The starting design is a 63-residue minibinder that lies against PuuR, an HTH-type transcriptional regulator from Bacillota, using three helices and a C-terminal loop. No binding has been measured: the structures and the effect of every mutation are model predictions.

Target sequence (PuuR): MDININLEVGRNIKRLREEKKLTLDGAAGVTGVSRSMLAQIEKGDVNPTISVLWKIANGYKVSFSSLIETSMEEMTVVREQDILPIREDGGGYVNYPIFPFDDRKMFETYRIVIEPEGKLCAQPHLAGTEEFITVFRGNVGIEANGRRWELSEGDSIRFKADVPHGYWNMGDSQAQLSMIIFYGRQK
Starting binder sequence: MSRVVREILEEVSSRGTHHMAYMIRKIIRYLRENVQDDDDAELFRAAKQRKREHGWIFDDEDQ

Here is the predicted structure of the unmutated complex.
């Protein structure tokens, strides 16, 4: 199961090097990782330590997250049954990550399922972060910066998510929503 | 805590709960059978602690 994430790391590192128009020798210069080690990593022949990954991220001036995320093709379909959910609030709040963060796109997308009485209290995101939510089923409460909004099926909200905020099911049936988190301009 | 581990955890945490949950799962999966040095071990322990503190259930571990 987890061998696929190691292969994805090698592909990500190769893609990032090529996007930066670096040879392996050039990459070795900016990362401090030997040319032969970089070549082995890109081929999937070795699994780098987190210290080596950190050196690569710093040298390429990319996030650590971008090294271990899934690479996107020109057209990508994500099937619901293939998503591994993250369950919170005892299973009352279920997060289906769809498209992970990308340093160039600066957003990530989720499908969220909230059972009756389910909720999540979220920590503030980076300054300037926005969230876009559309409710596909049920009724959802949104609280941000001490203010509350109620959304019904079909409603959408945009709010600044760099303050404490939360989401909860307001109804007697399962709620379903989409969530886009856009990080905006970095500091 | 080592500087490398601290900086990775700070990045992962800076983007909020949903990003942190996703990245902590990825880190755990990467390190589960790939601990090679002290920094790997420290990050692996820290990632598992974050999972416990937040009560996250990752279906790839718990199912």
């Amino acid at each position: 199961m987890d061998i696929n994430i190691n292969l994805e790391v090698g592909r990500n590192i190769k893609r990032l090097r090529e996007e930066k128009k670096l040879t392996l020798d050039g990459a070795a210069g900016v990362t401090g990782v030997s040319r032969s080690m970089l070549a082995q990593i890109e081929k999937g022949d070795v699994n780098p330590t987190i210290s080596v990954l950190w050196k690569i991220a710093n040298g390429y001036k990319v996030s650590f997250s971008s090294l271990i995320e899934t690479s996107m093709e020109e057209m990508t379909v994500v099937r619901e049954q293939d998503i591994l959910p993250i369950r919170e609030d005892g299973g009352g709040y279920v997060n289906y990550p769809i498209f992970p963060f990308d340093d160039r796109k600066m957003f990530e997308t989720y499908r969220i399922v909230i059972e009756p009485e389910g909720k999540l209290c979220a920590q503030p995101h980076l300054a300037g972060t926005e969230e876009f939510i559309t409710v596909f089923r049920g009724n959802v409460g949104i609280e941000a910066n001490g203010r509350r909004w109620e959304l019904s099926e079909g409603d959408s909200i945009r709010f600044k998510a760099d303050v404490p905020h939360g989401y909860w099911n307001m109804g007697d049936s399962q709620a379903q929503l989409s969530m886009i988190i856009f990080y905006g301009r970095q500091k | 805590m080592s500087r490398v581990v601290r900086e990775i955890l700070e990045e992962v945490s800076s983007r909020g709960t949903h990003h942190m949950a996703y990245m902590i799962r990825k880190i755990i999966r990467y390190l589960r059978e790939n601990v090679q040095d002290d920094d790997d071990a420290e990050l692996f322990r820290a990632a598992k602690q974050r999972k416990r503190e937040h009560g996250w259930i990752f279906d790839d571990e718990d199912q």

In the starting model, the binder's first helix places V4 and I8 on target residues I50, W54 and F64, while E11 hydrogen-bonds to S65. The second helix crosses the middle of the site. Its H18 sits among target residues Y93, Y110, L120, Y167, M179 and I181, its K26 forms a salt bridge with target E8, and its Y30 rests on I5, V9 and L53. The third helix adds L43 against I50, and the C-terminal loop lays W56 along I86 and E88 and pairs D59 with R87. This design is the first reference, and each mutant below is compared with the reference current at that point.

The first mutant is E7G, in helix 1. E7 of the binder packs against target W54 and hydrogen-bonds to it. In this binder, E7G is predicted to boost binding, and it is carried forward. G7 hardly meets W54, and nearby R3 also loses its packing there, so the contacts alone do not explain the gain. One possible reason is that a charged side chain is poorly suited to the face of an aromatic ring.

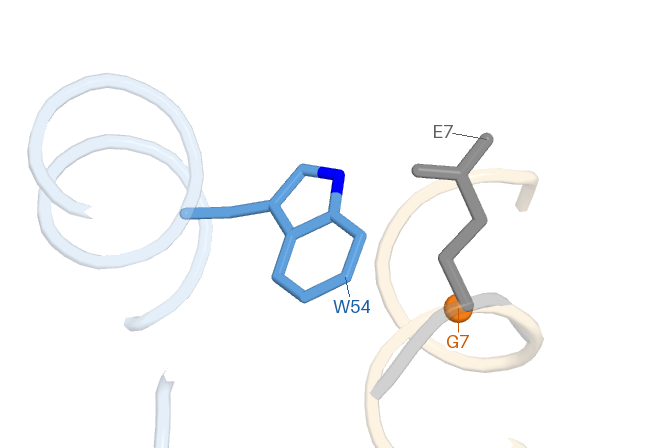
E7G beside target W54, with the old side chain in gray, the new one in orange and the target residue in blue. Here and below, any dashes link polar atoms that lie close in one sampled model; the text follows the consensus of the predictions, so the two can differ.

The next mutant combines V4I, M20E and R29M. V4 packs on target I50, S51 and W54; M20 has no lasting contact with the target, and R29 only grazes I5. The interaction made by the V4I/M20E/R29M variant is predicted to lose strength against the reference, which stays E7G. I4 keeps S51 and W54 but no longer packs on I50, and H18 loses L120. The bulkier isoleucine may fit less well, but the three mutations are not separated, so none can be blamed.

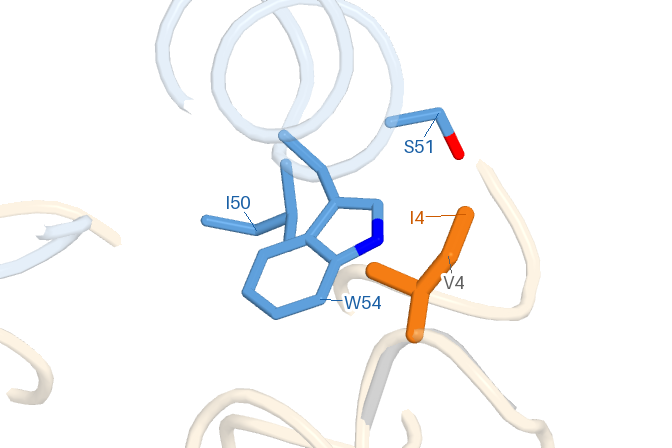
V4I near target residues I50, S51 and W54.

N34K falls near the end of helix 2, where N34 packs on target N47 and hydrogen-bonds to it. I'd call N34K neutral for binding the target, as far as the model can tell, and the reference is unchanged. K34 only brushes N47. The lost hydrogen bond, between two polar side chains at the edge of the site, probably contributes little.

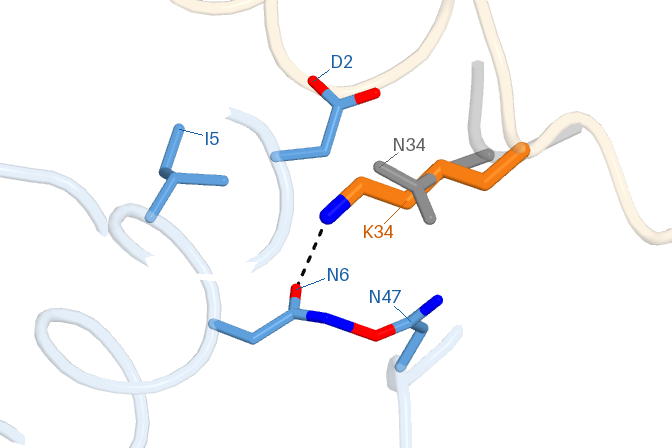
N34K near target residues D2, I5, N6 and N47.

R3K alters the start of helix 1, where R3 has no lasting contact in the current reference. When R3K is introduced into the reference, predicted binding is left essentially unchanged, and the mutation is not kept. K3 makes no steady contact either. Both side chains are positively charged, so little change is expected.

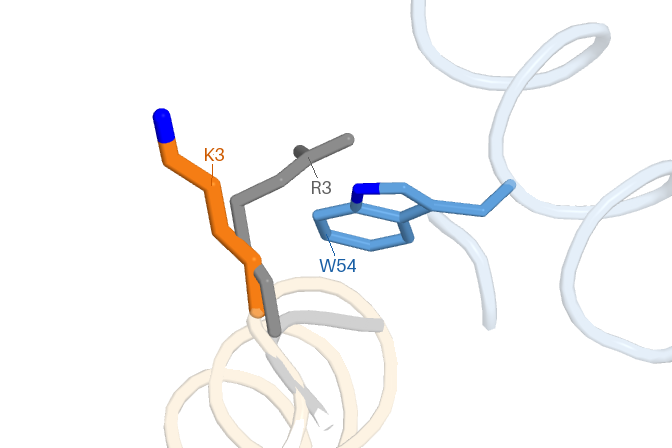
R3K near target W54.

H19N lies in the middle of helix 2. H19 hydrogen-bonds to target S65 and E108 and packs on F101 and E108. H19N, compared with the reference, is predicted to preserve affinity for the target, and the reference stands. N19 keeps E108 but gives up S65 and F101, while its backbone gains a hydrogen bond to Y110. The retained polar contact with E108 may offset part of the loss.

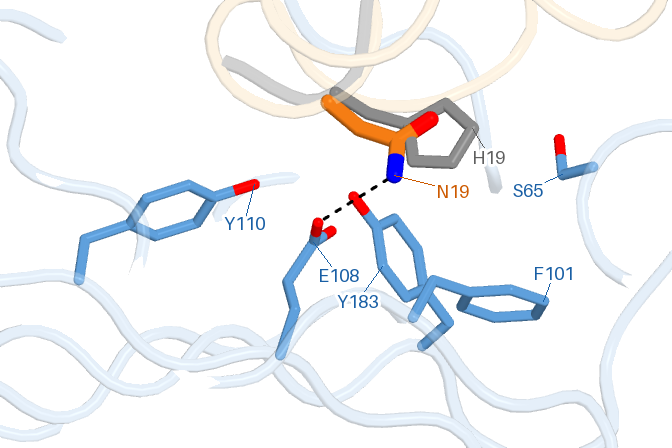
H19N among target residues S65, F101, E108, Y110 and Y183.

Y30F removes a single hydroxyl from helix 2. Y30 packs on target I5, V9 and L53, and its side chain hydrogen-bonds to the backbone of P48. Against the reference, Y30F likely ties on predicted binding, and it is not carried forward. F30 keeps all three packing contacts and loses only the hydrogen bond, which suggests that the aromatic ring matters more here than the hydroxyl.

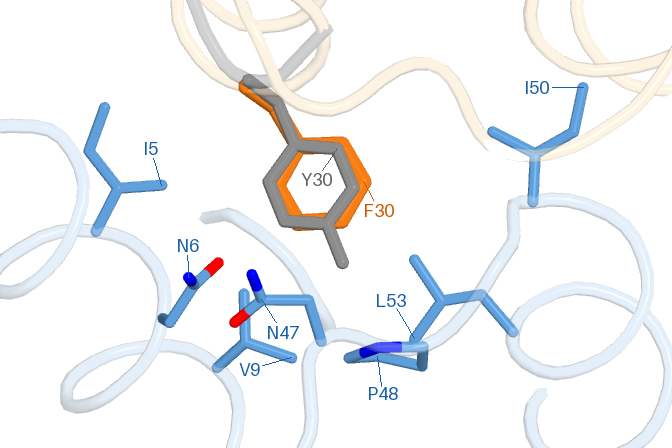
Y30F near target residues I5, V9, P48 and L53.

H19Y returns to position 19 with a larger aromatic side chain in place of the histidine that contacts S65, F101 and E108. In this binder, H19Y is not predicted to alter binding, and the reference remains E7G. Y19 still touches all three target residues but no longer hydrogen-bonds to E108. Elsewhere, E11 and K26 each lose a hydrogen bond while T17 and M23 gain packing, a mixed exchange consistent with little net change.

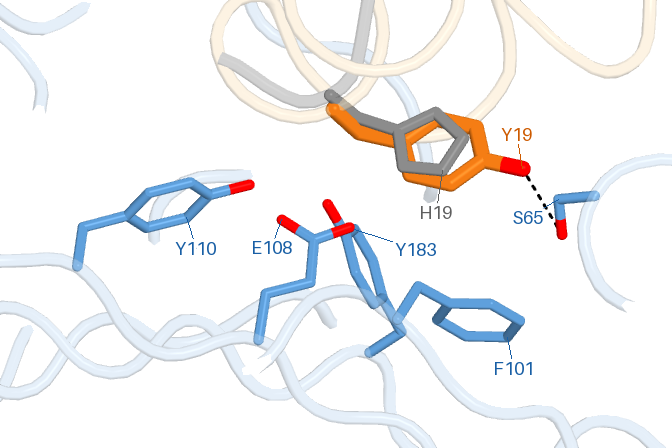
H19Y among target residues S65, F101, E108, Y110 and Y183.

Y30M replaces the same tyrosine, with its contacts to I5, V9, L53 and the P48 backbone, by a flexible, nonpolar side chain. The interaction made by the Y30M variant is predicted to keep the strength of the reference, which is retained. M30 packs only on I5. The contacts lost would suggest a weaker interface, and the model gives no clear reason why the prediction holds steady.

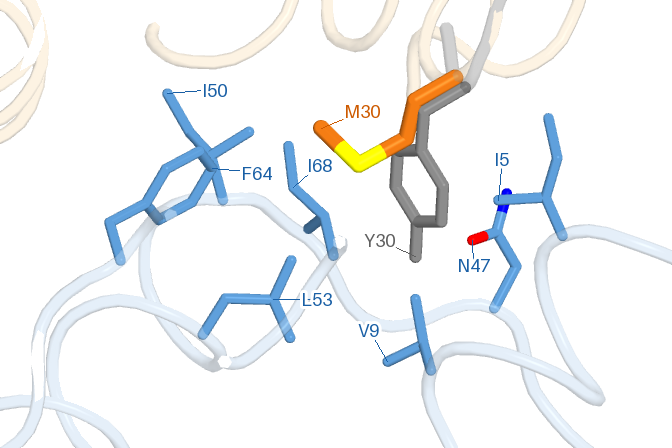
Y30M near target residues I5, V9, I50 and L53.

Y22R exchanges an aromatic residue for a charged one in helix 2. Y22 packs on target P97 and P100. I'd call Y22R a winner for binding the target, in prediction, and it joins E7G in the new reference. R22 keeps both prolines and adds a salt bridge with E69. The likely reason is this pairing of opposite charges, gained without giving up the original packing.

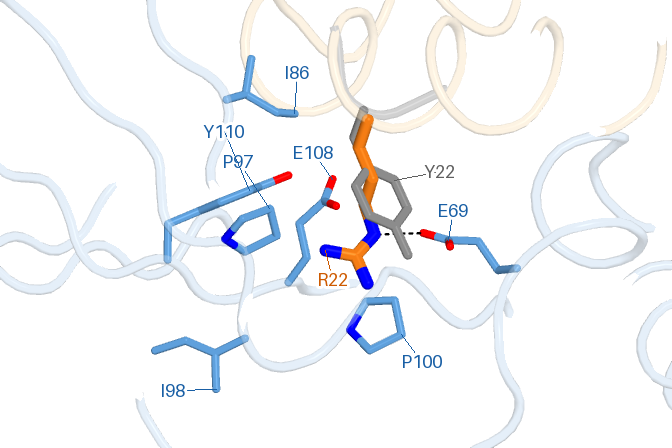
Y22R near target residues E69, P97 and P100.

V5I, R29W and D60E are introduced together. V5 barely meets target I50, R29 barely meets M1 and I5, and D60 in the C-terminal loop packs on L84. When V5I/R29W/D60E is introduced into the reference, predicted binding to the target is weakened, and E7G/Y22R stays the reference. W29 now packs on L84, but E60 loses that residue, and V4, I8 and D39 all lose I50. The bulky tryptophan may disturb the fit, though the triple mutant cannot show which change is responsible.

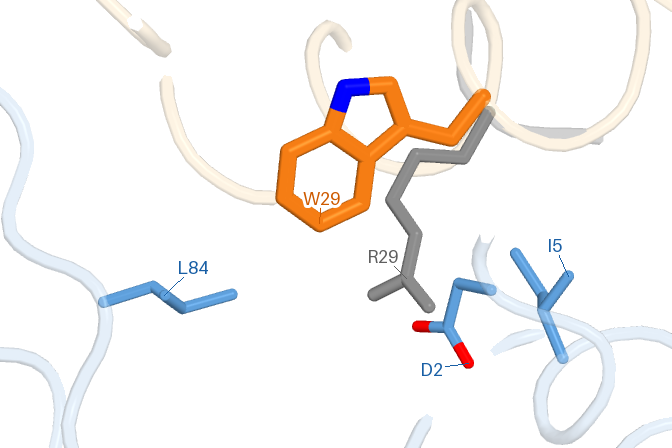
R29W near target residues D2, I5 and L84.

I8S puts a small polar side chain in helix 1, where I8 packs on target I50, W54 and F64. I8S, compared with the reference, is predicted to reduce affinity for the target by a large margin, and it is dropped. S8 keeps F64 and gains a hydrogen bond to W54, but its packing on I50 and W54 is gone, and I27 also loses F64. A short hydroxyl side chain probably cannot replace the greasy bulk of isoleucine in this nonpolar patch.

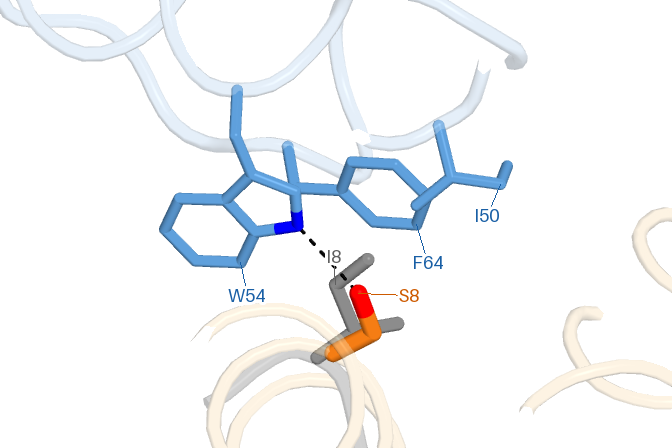
I8S against target residues I50, W54 and F64.

V4T, K26R and R29M form another triple mutant. V4 packs on target I50 and W54; K26 forms a salt bridge with E8, packs on I68 and hydrogen-bonds to T70; R29 has only slight contact with M1 and I5. Against the reference, V4T/K26R/R29M likely ties on predicted binding, so the reference does not move. T4 keeps both contacts, and R26 holds E8 while adding I5 and E69. M29 still makes only slight contact. Gains and losses among the three could cancel, and this mutant cannot reveal it.

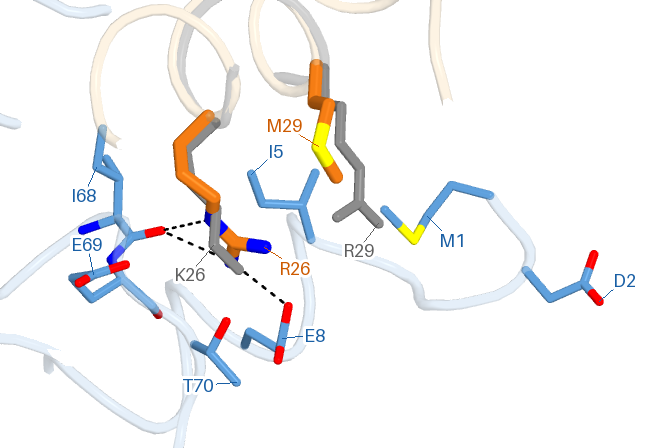
K26R and R29M near target residues I5, E8, I68, E69 and T70.

W56F trims an aromatic residue in the C-terminal loop, where W56 packs on target I86 and E88 and hydrogen-bonds to E88. In this binder, W56F is predicted to leave binding unaltered, and W56 is kept. F56 preserves the packing without the hydrogen bond, and D59 loses P85. The surviving aromatic contact probably does most of the work at this position.

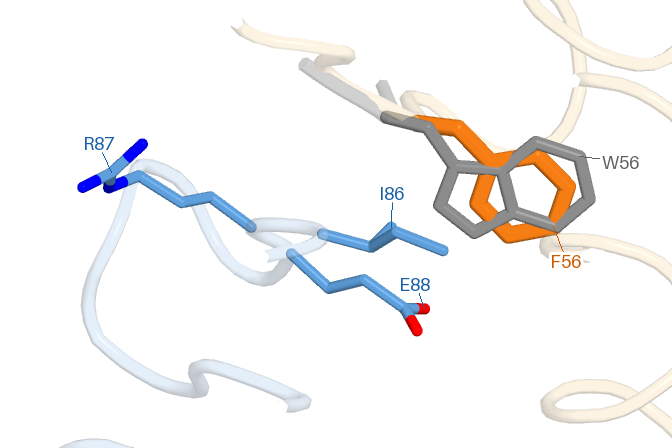
W56F near target residues I86, R87 and E88.

K26R is now tested alone, replacing the lysine that contacts E8, I68 and T70. The interaction made by the K26R variant is predicted to match the strength of the reference, which again stays as it is. R26 keeps the salt bridge with E8, adds I5 and a hydrogen bond to the backbone of I68, and loses T70. Both residues carry the same positive charge, which fits the small effect.

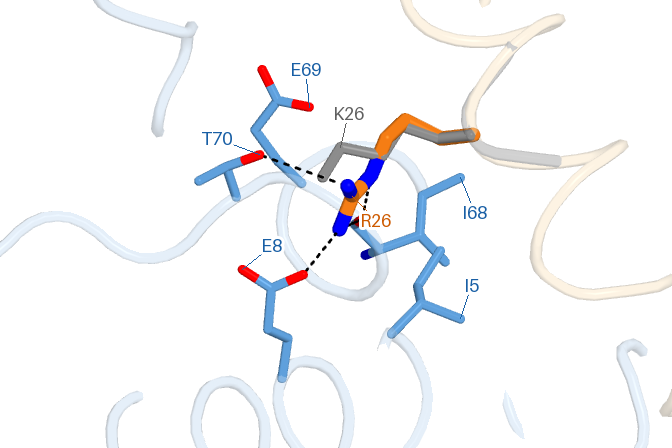
K26R near target residues I5, E8, I68, E69 and T70.

R25Q, K26R and R29M are combined in helix 2. R25 hydrogen-bonds to the backbone of target L84 and packs on L84 and I86; K26 and R29 make the contacts already described. I'd call R25Q/K26R/R29M a winner for binding the target, again in prediction, and all three mutations are carried forward. Q25 keeps the hydrogen bond and I86, M29 now packs on L84, and R22 gains a hydrogen bond to T70. Swapping two charged side chains for uncharged ones near nonpolar L84 may help. K26R alone is neutral, so the gain probably needs R25Q, R29M or the combination, but neither of those is tested singly.

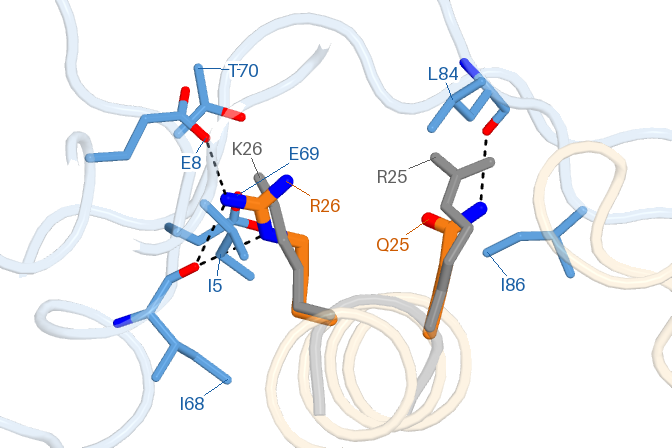
R25Q and K26R near target residues E8, I68, E69, L84 and I86.

The best design overall is therefore the starting binder with E7G/Y22R/R25Q/K26R/R29M, predicted to bind far better than the start.

Final binder sequence: MSRVVRGILEEVSSRGTHHMARMIQRIIMYLRENVQDDDDAELFRAAKQRKREHGWIFDDEDQ

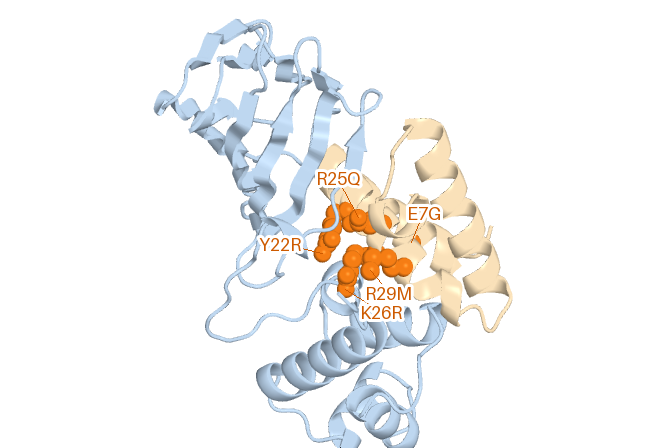
The whole final complex, with PuuR in pale blue, the binder in pale orange and the side chains that differ from the start as orange spheres.

Taken together, the predictions favor a binder that puts nonpolar bulk on the target's I50, W54 and F64. Position 8 carries this most clearly: isoleucine suits it, and a small polar residue should be avoided. Position 7, beside W54, does better as glycine than as glutamate. Along helix 2, positive charge suits the acidic residues E8 and E69: arginine at 22 is favored over tyrosine, while lysine and arginine serve about equally at 26. Near L84, glutamine at 25 with methionine at 29 appears in the best design, but their separate shares are unknown, and tryptophan at 29 is seen only in a weakened triple mutant. Positions 19, 30, 34 and 56 tolerate the substitutions tried, even when a hydrogen bond disappears, so a lost contact is not by itself a reason to expect weaker binding. H18 and E11 hold many contacts in the final model but are never varied, so their importance remains an inference from the structure.